User: The target is the S1 motif domain of RRP5, an rRNA biogenesis protein from Arabidopsis thaliana: GSVVHAEITEIKPFELRVNFGNSFRGRIHITEVNDASTSDEPFAKFRVGQSISARVVAKPCHTDIKKTQLWELSVK

The starting binder is a nanobody: QVQLVESGGRLVQTGGSLRLSCAASGDTFTRYSFGWFRQAPGKEREFVAAIYKDGGSTYYADSVAGRFTISRDNAKNTVALQMNSLKPEDTAIYYCAAARQLSPYTVRFYWGQGTQVTVSS

The two are predicted to dock like this:
């Protein structure tokens, strides 16, 4: 559960992509955003380039170096 | 604008299986990623599963992982949710959602009217 400062790099259909720390990449899945599942624009409050506080909820599941290694984060 | 019509919801017994279908029309099907959401009485709508437009990668809520499978058929313009090992807590109205990337910064969702699934003891 560490809190990190993350920068939004991309808004995708069901998740936000972020960078944090020196070189870590993460995502915030739609299930980890308040009120997103009842909205026509679930990520309307977020902008690419925005810095947000997010909590680390899981390590990357994949160890394949060819695939994106994404930490799971939450803003709930 | 894309229009979505869900079908296949019905009453089933605990441990049973059910397949939901979502027919999409009114726009190019392959522009959309799709999801299933559900809303039980007295609860907020919650995410169930998603399938992305490119390559069909999928994601599942923890409560359904291993039991439910989302799929898409680009030839028939349909999205399906195969639901196995059903439990009473899966009882809900299930909504199909289509998500369109309007720009690098904006995603828009379109919702169907829902189909009722009831799982009895």
């Amino acid at each position: 559960g560490s809190v990190v400062h993350a920068e939004i790099t991309e808004i995708k259909p069901f998740e936000l992509r972020v960078n944090f720390g020196n070189s870590f990449r993460g995502r915030i899945h739609i299930t980890e955003v308040n009120d997103a599942s009842t909205s026509d624009e679930p990520f309307a409050k977020f902008r690419v380039g925005q810095s947000i506080s997010a909590r680390v909820v899981a390590k990357p599941c994949h160890t394949d170096i060819k695939k994106t290694q994404l930490w799971e984060l939450s803003v709930k | 604008q894309v229009q979505l019509v869900e079908s296949g919801g019905r009453l089933v017994q605990t441990g049973g299986s059910l397949r939901l279908s979502c027919a999409a029309s009114g726009d190019t099907f392959t522009r959309y990623s799709f999801g299933w959401f559900r809303q039980a009485p007295g609860k907020e709508r919650e995410f169930v599963a998603a399938i992305y437009k490119d390559g069909g990668s999928t994601y599942y809520a923890d409560s359904v992982a291993g039991r439910f499978t989302i799929s898409r058929d680009n030839a028939k313009n349909t999205v399906a949710l195969q639901m196995n090992s059903l439990k009473p807590e899966d009882t809900a109205i299930y909504y199909c959602a289509a998500a369109r990337q309007l720009s690098p910064y904006t995603v828009r969702f379109y919702w169907g009217q829902g189909t009722q699934v009831t799982v009895s003891s």

Where do they meet?

Model: The binder covers the target's Ile11 to Glu15, His29 to Thr31, Ser37 to Pro42 and Phe46 to Val48, mostly loops, using its CDRs and framework residues Phe37, Phe47 and Trp111. Numbering is sequential along each chain, not by an antibody scheme. Every structure, gain, loss and tie here is a computational estimate, not a measurement.

User: Would the S33V, F34L candidate bind better or worse than the starting baseline?

Model: Far worse, by prediction. In CDR1, Ser33 rests on target Pro13, while Phe34 only grazes target Phe14. The candidate has no reliable pose, so its contacts cannot explain the loss.

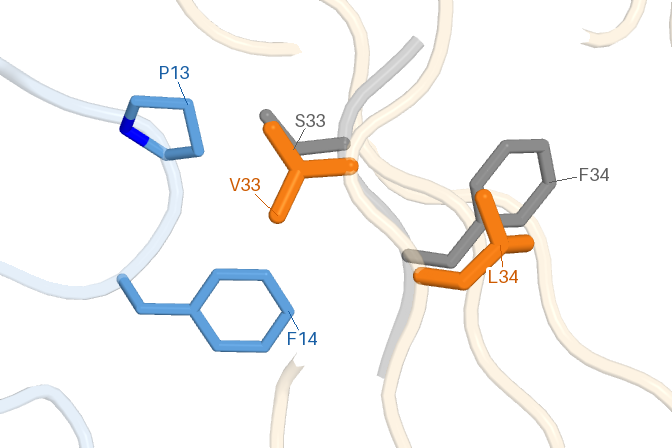
S33V and F34L near target Pro13 and Phe14, with old side chains gray, new ones orange and target residues blue. These views use one predicted model apiece and draw its polar contacts as dashes; the discussion ignores those that don't recur across predictions.

User: After Y52H and R108W, does the binder attach better?

Model: No, it is predicted to attach far less well. Tyr52 in CDR2 lies against target Lys12, Pro13 and Phe14, hydrogen bonding to the Phe14 backbone and Glu15. Arg108 in CDR3 forms a salt bridge with target Asp40, which tryptophan cannot do. No dependable pose emerges to show which mutation matters.

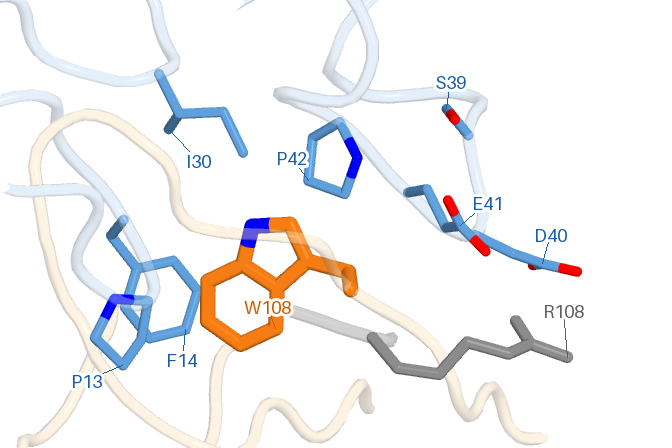
R108W, laid onto the earlier design's pose, near target Asp40, Glu41 and Pro42.

User: True or false: with A99W and R108H, the binder falls short of the baseline.

Model: True, predicted binding is far weaker. Ala99 in CDR3 touches target Phe14, where tryptophan may not fit, and the shorter, mostly neutral histidine is a poor substitute for arginine beside target Asp40. Both are inferences, since the pose is uncertain.

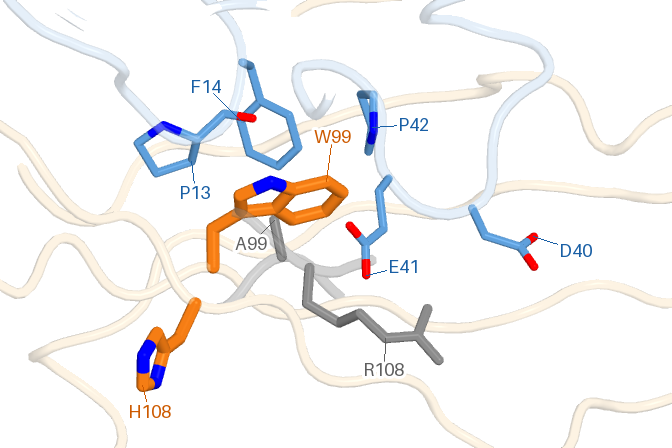
A99W and R108H near target Pro13, Phe14 and Asp40.

User: Would swapping in S33V and F34I improve our hit?

Model: No, it is a large predicted setback. Val33 touches target Phe14 as well as Pro13, and Ile34 stays marginal. However, binder Tyr52 loses its packing on target Phe14 and its bond to Glu15, and binder Tyr59 leaves target Arg27. Extra CDR1 contact may come at CDR2's expense.

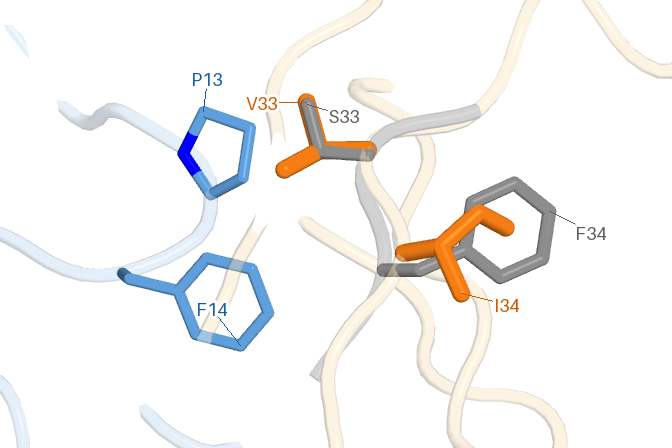
S33V and F34I near target Pro13 and Phe14.

User: Do Q101V and F109D make the binder stick better?

Model: No, modelled binding is far worse. In CDR3, Gln101 hydrogen bonds to the backbone of target Ile11, and Phe109 nestles among target Pro13, Phe14, Ile30, Asp40 and Pro42. Valine's side chain cannot hydrogen bond, and aspartate might repel Asp40, but there is no trustworthy pose to check.

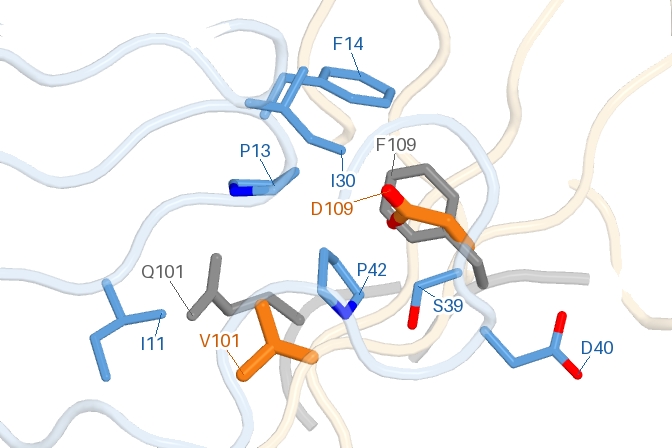
F109D and Q101V near target Ile11, Phe14 and Asp40.

User: Would Y52W with F109N bind better or worse?

Model: Neither; the prediction is about the same. Trp52 trades tyrosine's contacts for a hydrogen bond to the target's Pro13 backbone. Asn109 loses target Pro13, Phe14 and Ile30 but keeps Pro42 and the backbone-to-backbone bond with Asp40. Binder Ala97 now reaches target Phe14, perhaps compensating. The baseline stays.

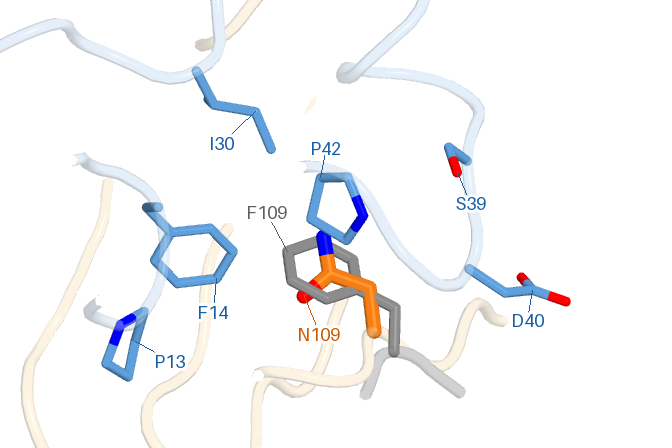
F109N near target Phe14, Asp40 and Pro42.

User: Does it attach better after Y52F and Y59K?

Model: No, less well in the prediction. Phe52 keeps only its packing on target Phe14, without hydrogen bonds. Tyr59 in CDR2 lies against target Arg27 and His29, whereas Lys59 puts a positive charge near that arginine, so repulsion plausibly contributes.

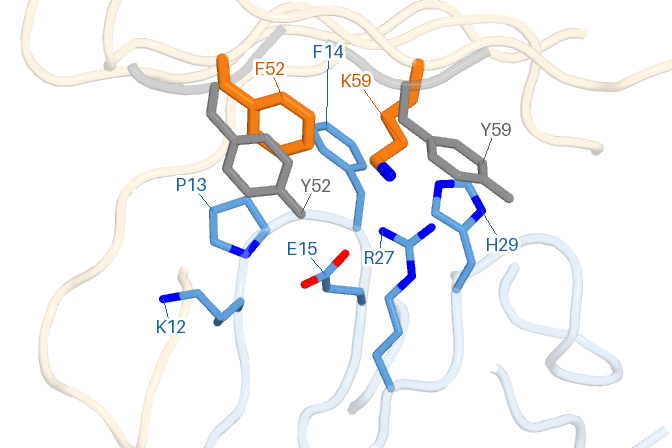
Y52F and Y59K near target Phe14, Glu15, Arg27 and His29.

User: True or false: F34W with Y59L weakens binding.

Model: False; it is expected to bind about as well. Trp34 still only brushes target Phe14. Leu59 keeps target His29 and exchanges Arg27 for Phe14, suggesting that this position can do without an aromatic ring. Neither mutation is kept.

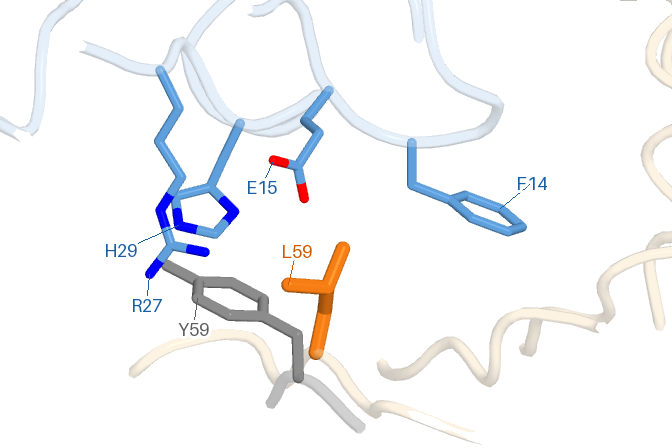
Y59L near target Phe14, Arg27 and His29.

User: Would F34W with Y105L be an improvement?

Model: No, a predicted setback. Tyr105 in CDR3 packs against target Val48, while Leu105 only skims Ile11, Arg47 and Val48. Trp34 remains peripheral and also appears in the preceding tie, so the leucine is the likelier cause.

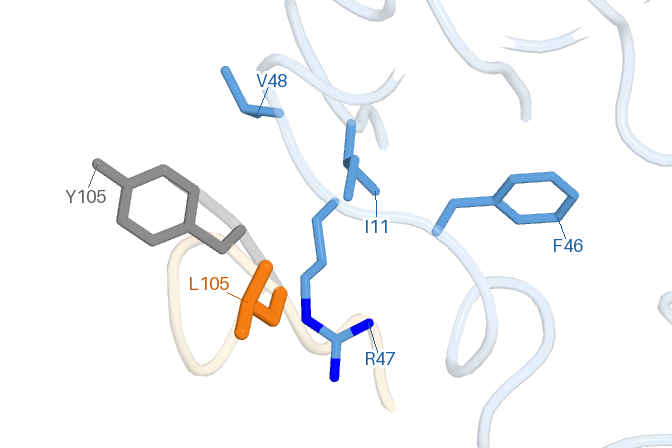
Y105L near target Ile11, Arg47 and Val48.

User: Do G35I and Y105F help it stick?

Model: No, computed binding is worse. Phe105 keeps the contact with target Val48. In CDR1, Gly35 hardly reaches target Phe14, and Ile35 presses against it, but binder Phe37 loses Phe14 and binder Phe47 loses target Ile30. The added bulk may displace the framework.

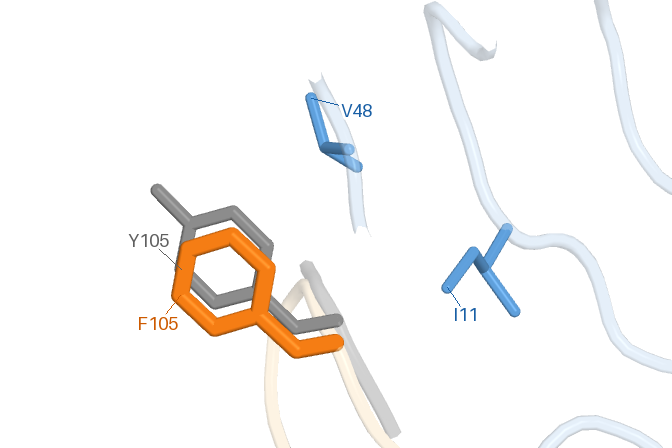
Y105F near target Ile11 and Val48.

User: Would Y52G with Y59N bind better or worse?

Model: Better, by prediction, and this becomes the baseline. Gly52 gives up tyrosine's contacts and makes no lasting ones. Asn59 replaces packing on target Arg27 and His29 with a hydrogen bond to His29. A short amide suits a histidine partner and may explain the gain, though the mutations come together.

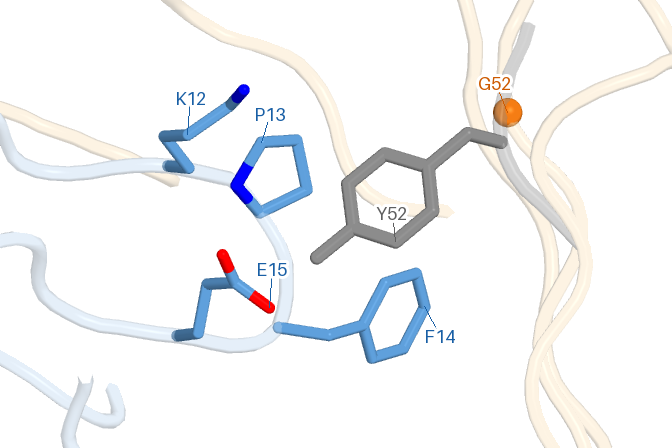
Y52G near target Lys12, Pro13, Phe14 and Glu15.

User: From there, does it attach better after S33G and F34W?

Model: No, it is modelled to attach far less well. Gly33 loses serine's contact with target Pro13 and, like Trp34, only grazes Phe14. Binder Phe109 also leaves Pro13, and binder Trp111 loses target Ser37 and Ser39. Despite new contacts elsewhere, Ser33 may be needed to seat the binder.

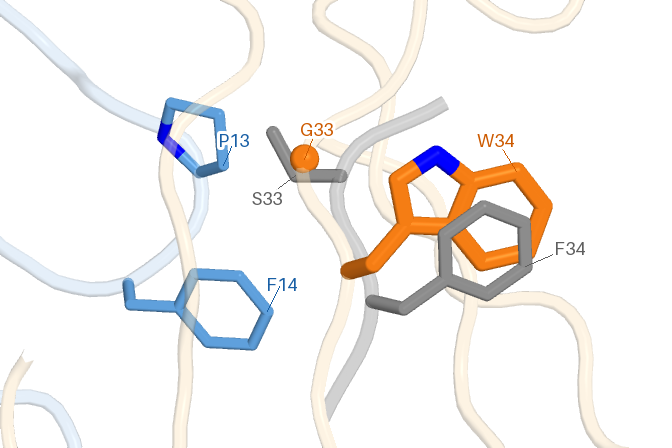
S33G and F34W near target Pro13 and Phe14.

User: True or false: N59Y with F109A binds less well than the baseline.

Model: True, as predicted binding goes. Tyr59 loses the bond to target His29 and scarcely reaches Arg27. Ala109 keeps target Pro42 and the backbone bond with Asp40 but vacates Pro13, Phe14 and Ile30. A new salt bridge from binder Glu44 to target Lys76 evidently does not make up the difference.

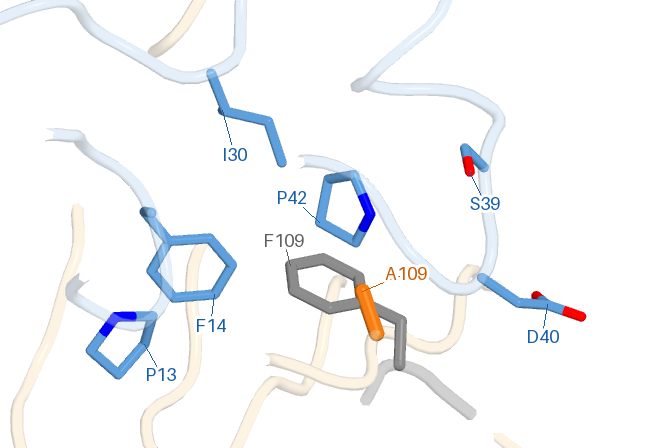
F109A near target Phe14, Ile30, Asp40 and Pro42.

User: Would N59Y with F109T improve our hit?

Model: No, the prediction is a setback. Thr109 keeps the same reduced contacts as alanine, and Tyr59 makes no stable contact. Both candidates give up Asn59 and the ring at 109 together, so the costs cannot be separated.

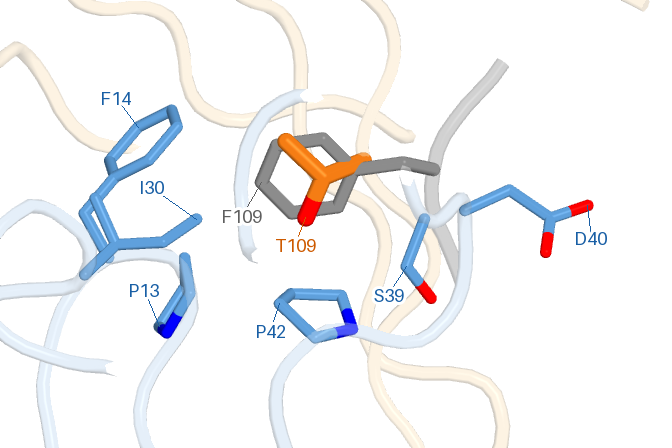
F109T near target Phe14, Ile30, Asp40 and Pro42.

User: Do G52Y and Y105S make it stick better?

Model: Yes, predicted binding improves, and both join Asn59 in the baseline. Tyr52 regains target Lys12, Pro13 and Phe14, including the Phe14 backbone bond. Ser105 exchanges packing on target Val48 for a hydrogen bond to its backbone and contact with Arg47. A small hydroxyl side chain can approach the backbone closely, though either mutation could supply the gain.

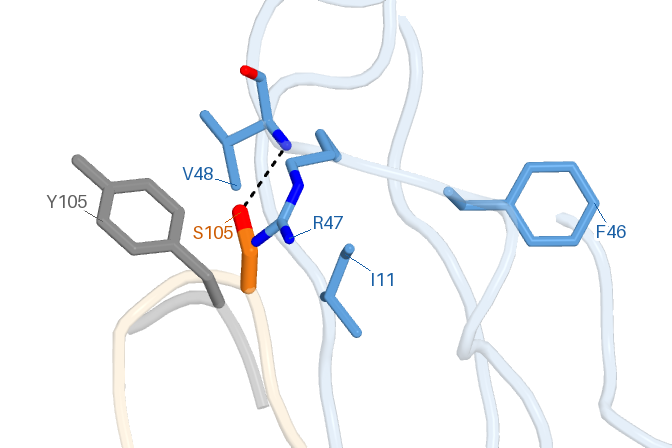
Y105S near target Arg47 and Val48.

User: Would A50D with S105L bind better or worse?

Model: Far worse, in the prediction. Ala50 in CDR2 touches target Phe14. Asp50 does too and bonds to target His29, but binder Asn59 loses its own bond there, and a charge beside Phe14 is probably costly. Leu105 touches target Val48 without serine's backbone bond.

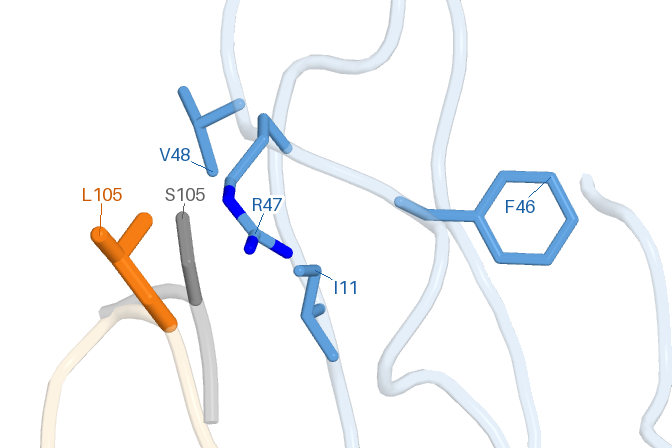
S105L near target Arg47 and Val48.

User: Does it attach better after G35A and V107T?

Model: No, computed binding is far weaker. Ala35 contacts target Phe14 while binder Phe37 loses it, as happens with Ile35. Val107 in CDR3 sits on target Pro13, whereas the more polar Thr107 only brushes it and nearby residues. Both crowding and lost nonpolar packing may contribute.

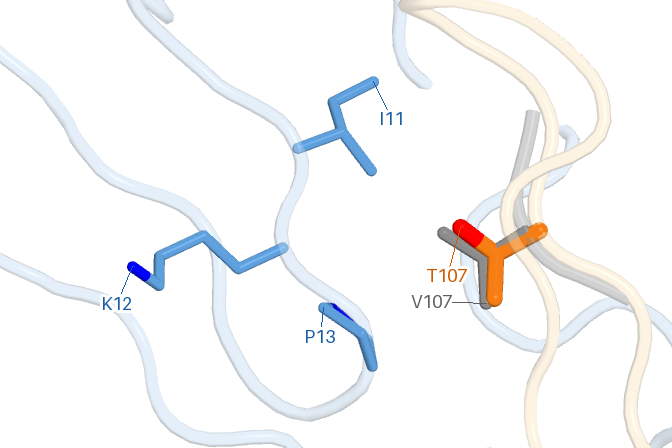
V107T near target Ile11, Lys12 and Pro13.

User: True or false: with Y52F and S105R, the binder no longer matches the baseline.

Model: True, it is predicted to bind far less well. Phe52 keeps target Pro13 and Phe14 but loses Lys12 and the backbone bond. Arg105 abandons target Arg47 and Val48, only grazing Ile11; its length and positive charge may suit that spot poorly.

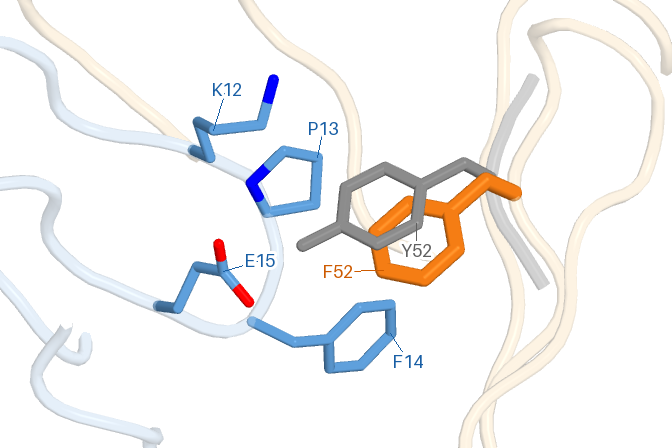
Y52F near target Lys12, Pro13, Phe14 and Glu15.

User: Which design is best overall?

Model: The one carrying Y59N and Y105S, with Tyr52 restored. It has a confidently modelled interface and is predicted to bind far better than the start: QVQLVESGGRLVQTGGSLRLSCAASGDTFTRYSFGWFRQAPGKEREFVAAIYKDGGSTNYADSVAGRFTISRDNAKNTVALQMNSLKPEDTAIYYCAAARQLSPSTVRFYWGQGTQVTVSS

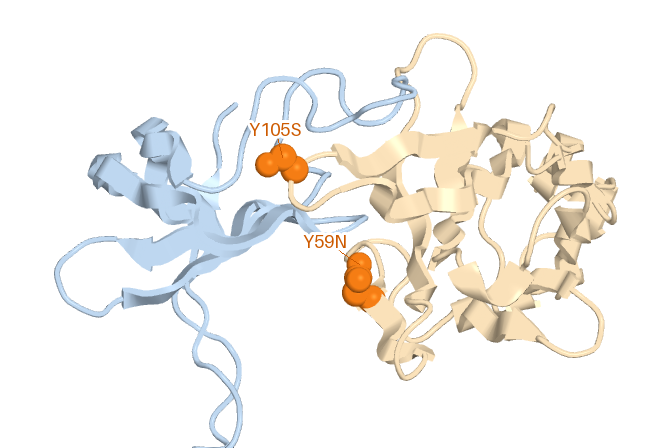
The final complex, with the target pale blue, the binder pale orange and side chains that differ from the start as orange spheres.

User: What does this target want from a binder?

Model: The predictions favor nonpolar packing around target Pro13 and Phe14, ringed by polar contacts. Binder Phe37, Ala50, Tyr52, Val107 and Phe109 cover that pair, with Phe47 on target His29 to Thr31. Around them, the preferred partners are Asn59 for target His29, Ser105 for the Val48 backbone, Gln101 for the Ile11 backbone, and Arg108 and Trp111 for Asp40.

They also favor keeping binder Ser33, Gly35 and Ala99 small and unchanged, since more contact with target Phe14 does not guarantee a gain. Binder positions 52 and 109 show some tolerance. Avoid positive charges near target Arg27 or Arg47, acidic groups at binder positions 50 and 109, and losing Arg108. Because every candidate changes two residues, each preference remains an inference.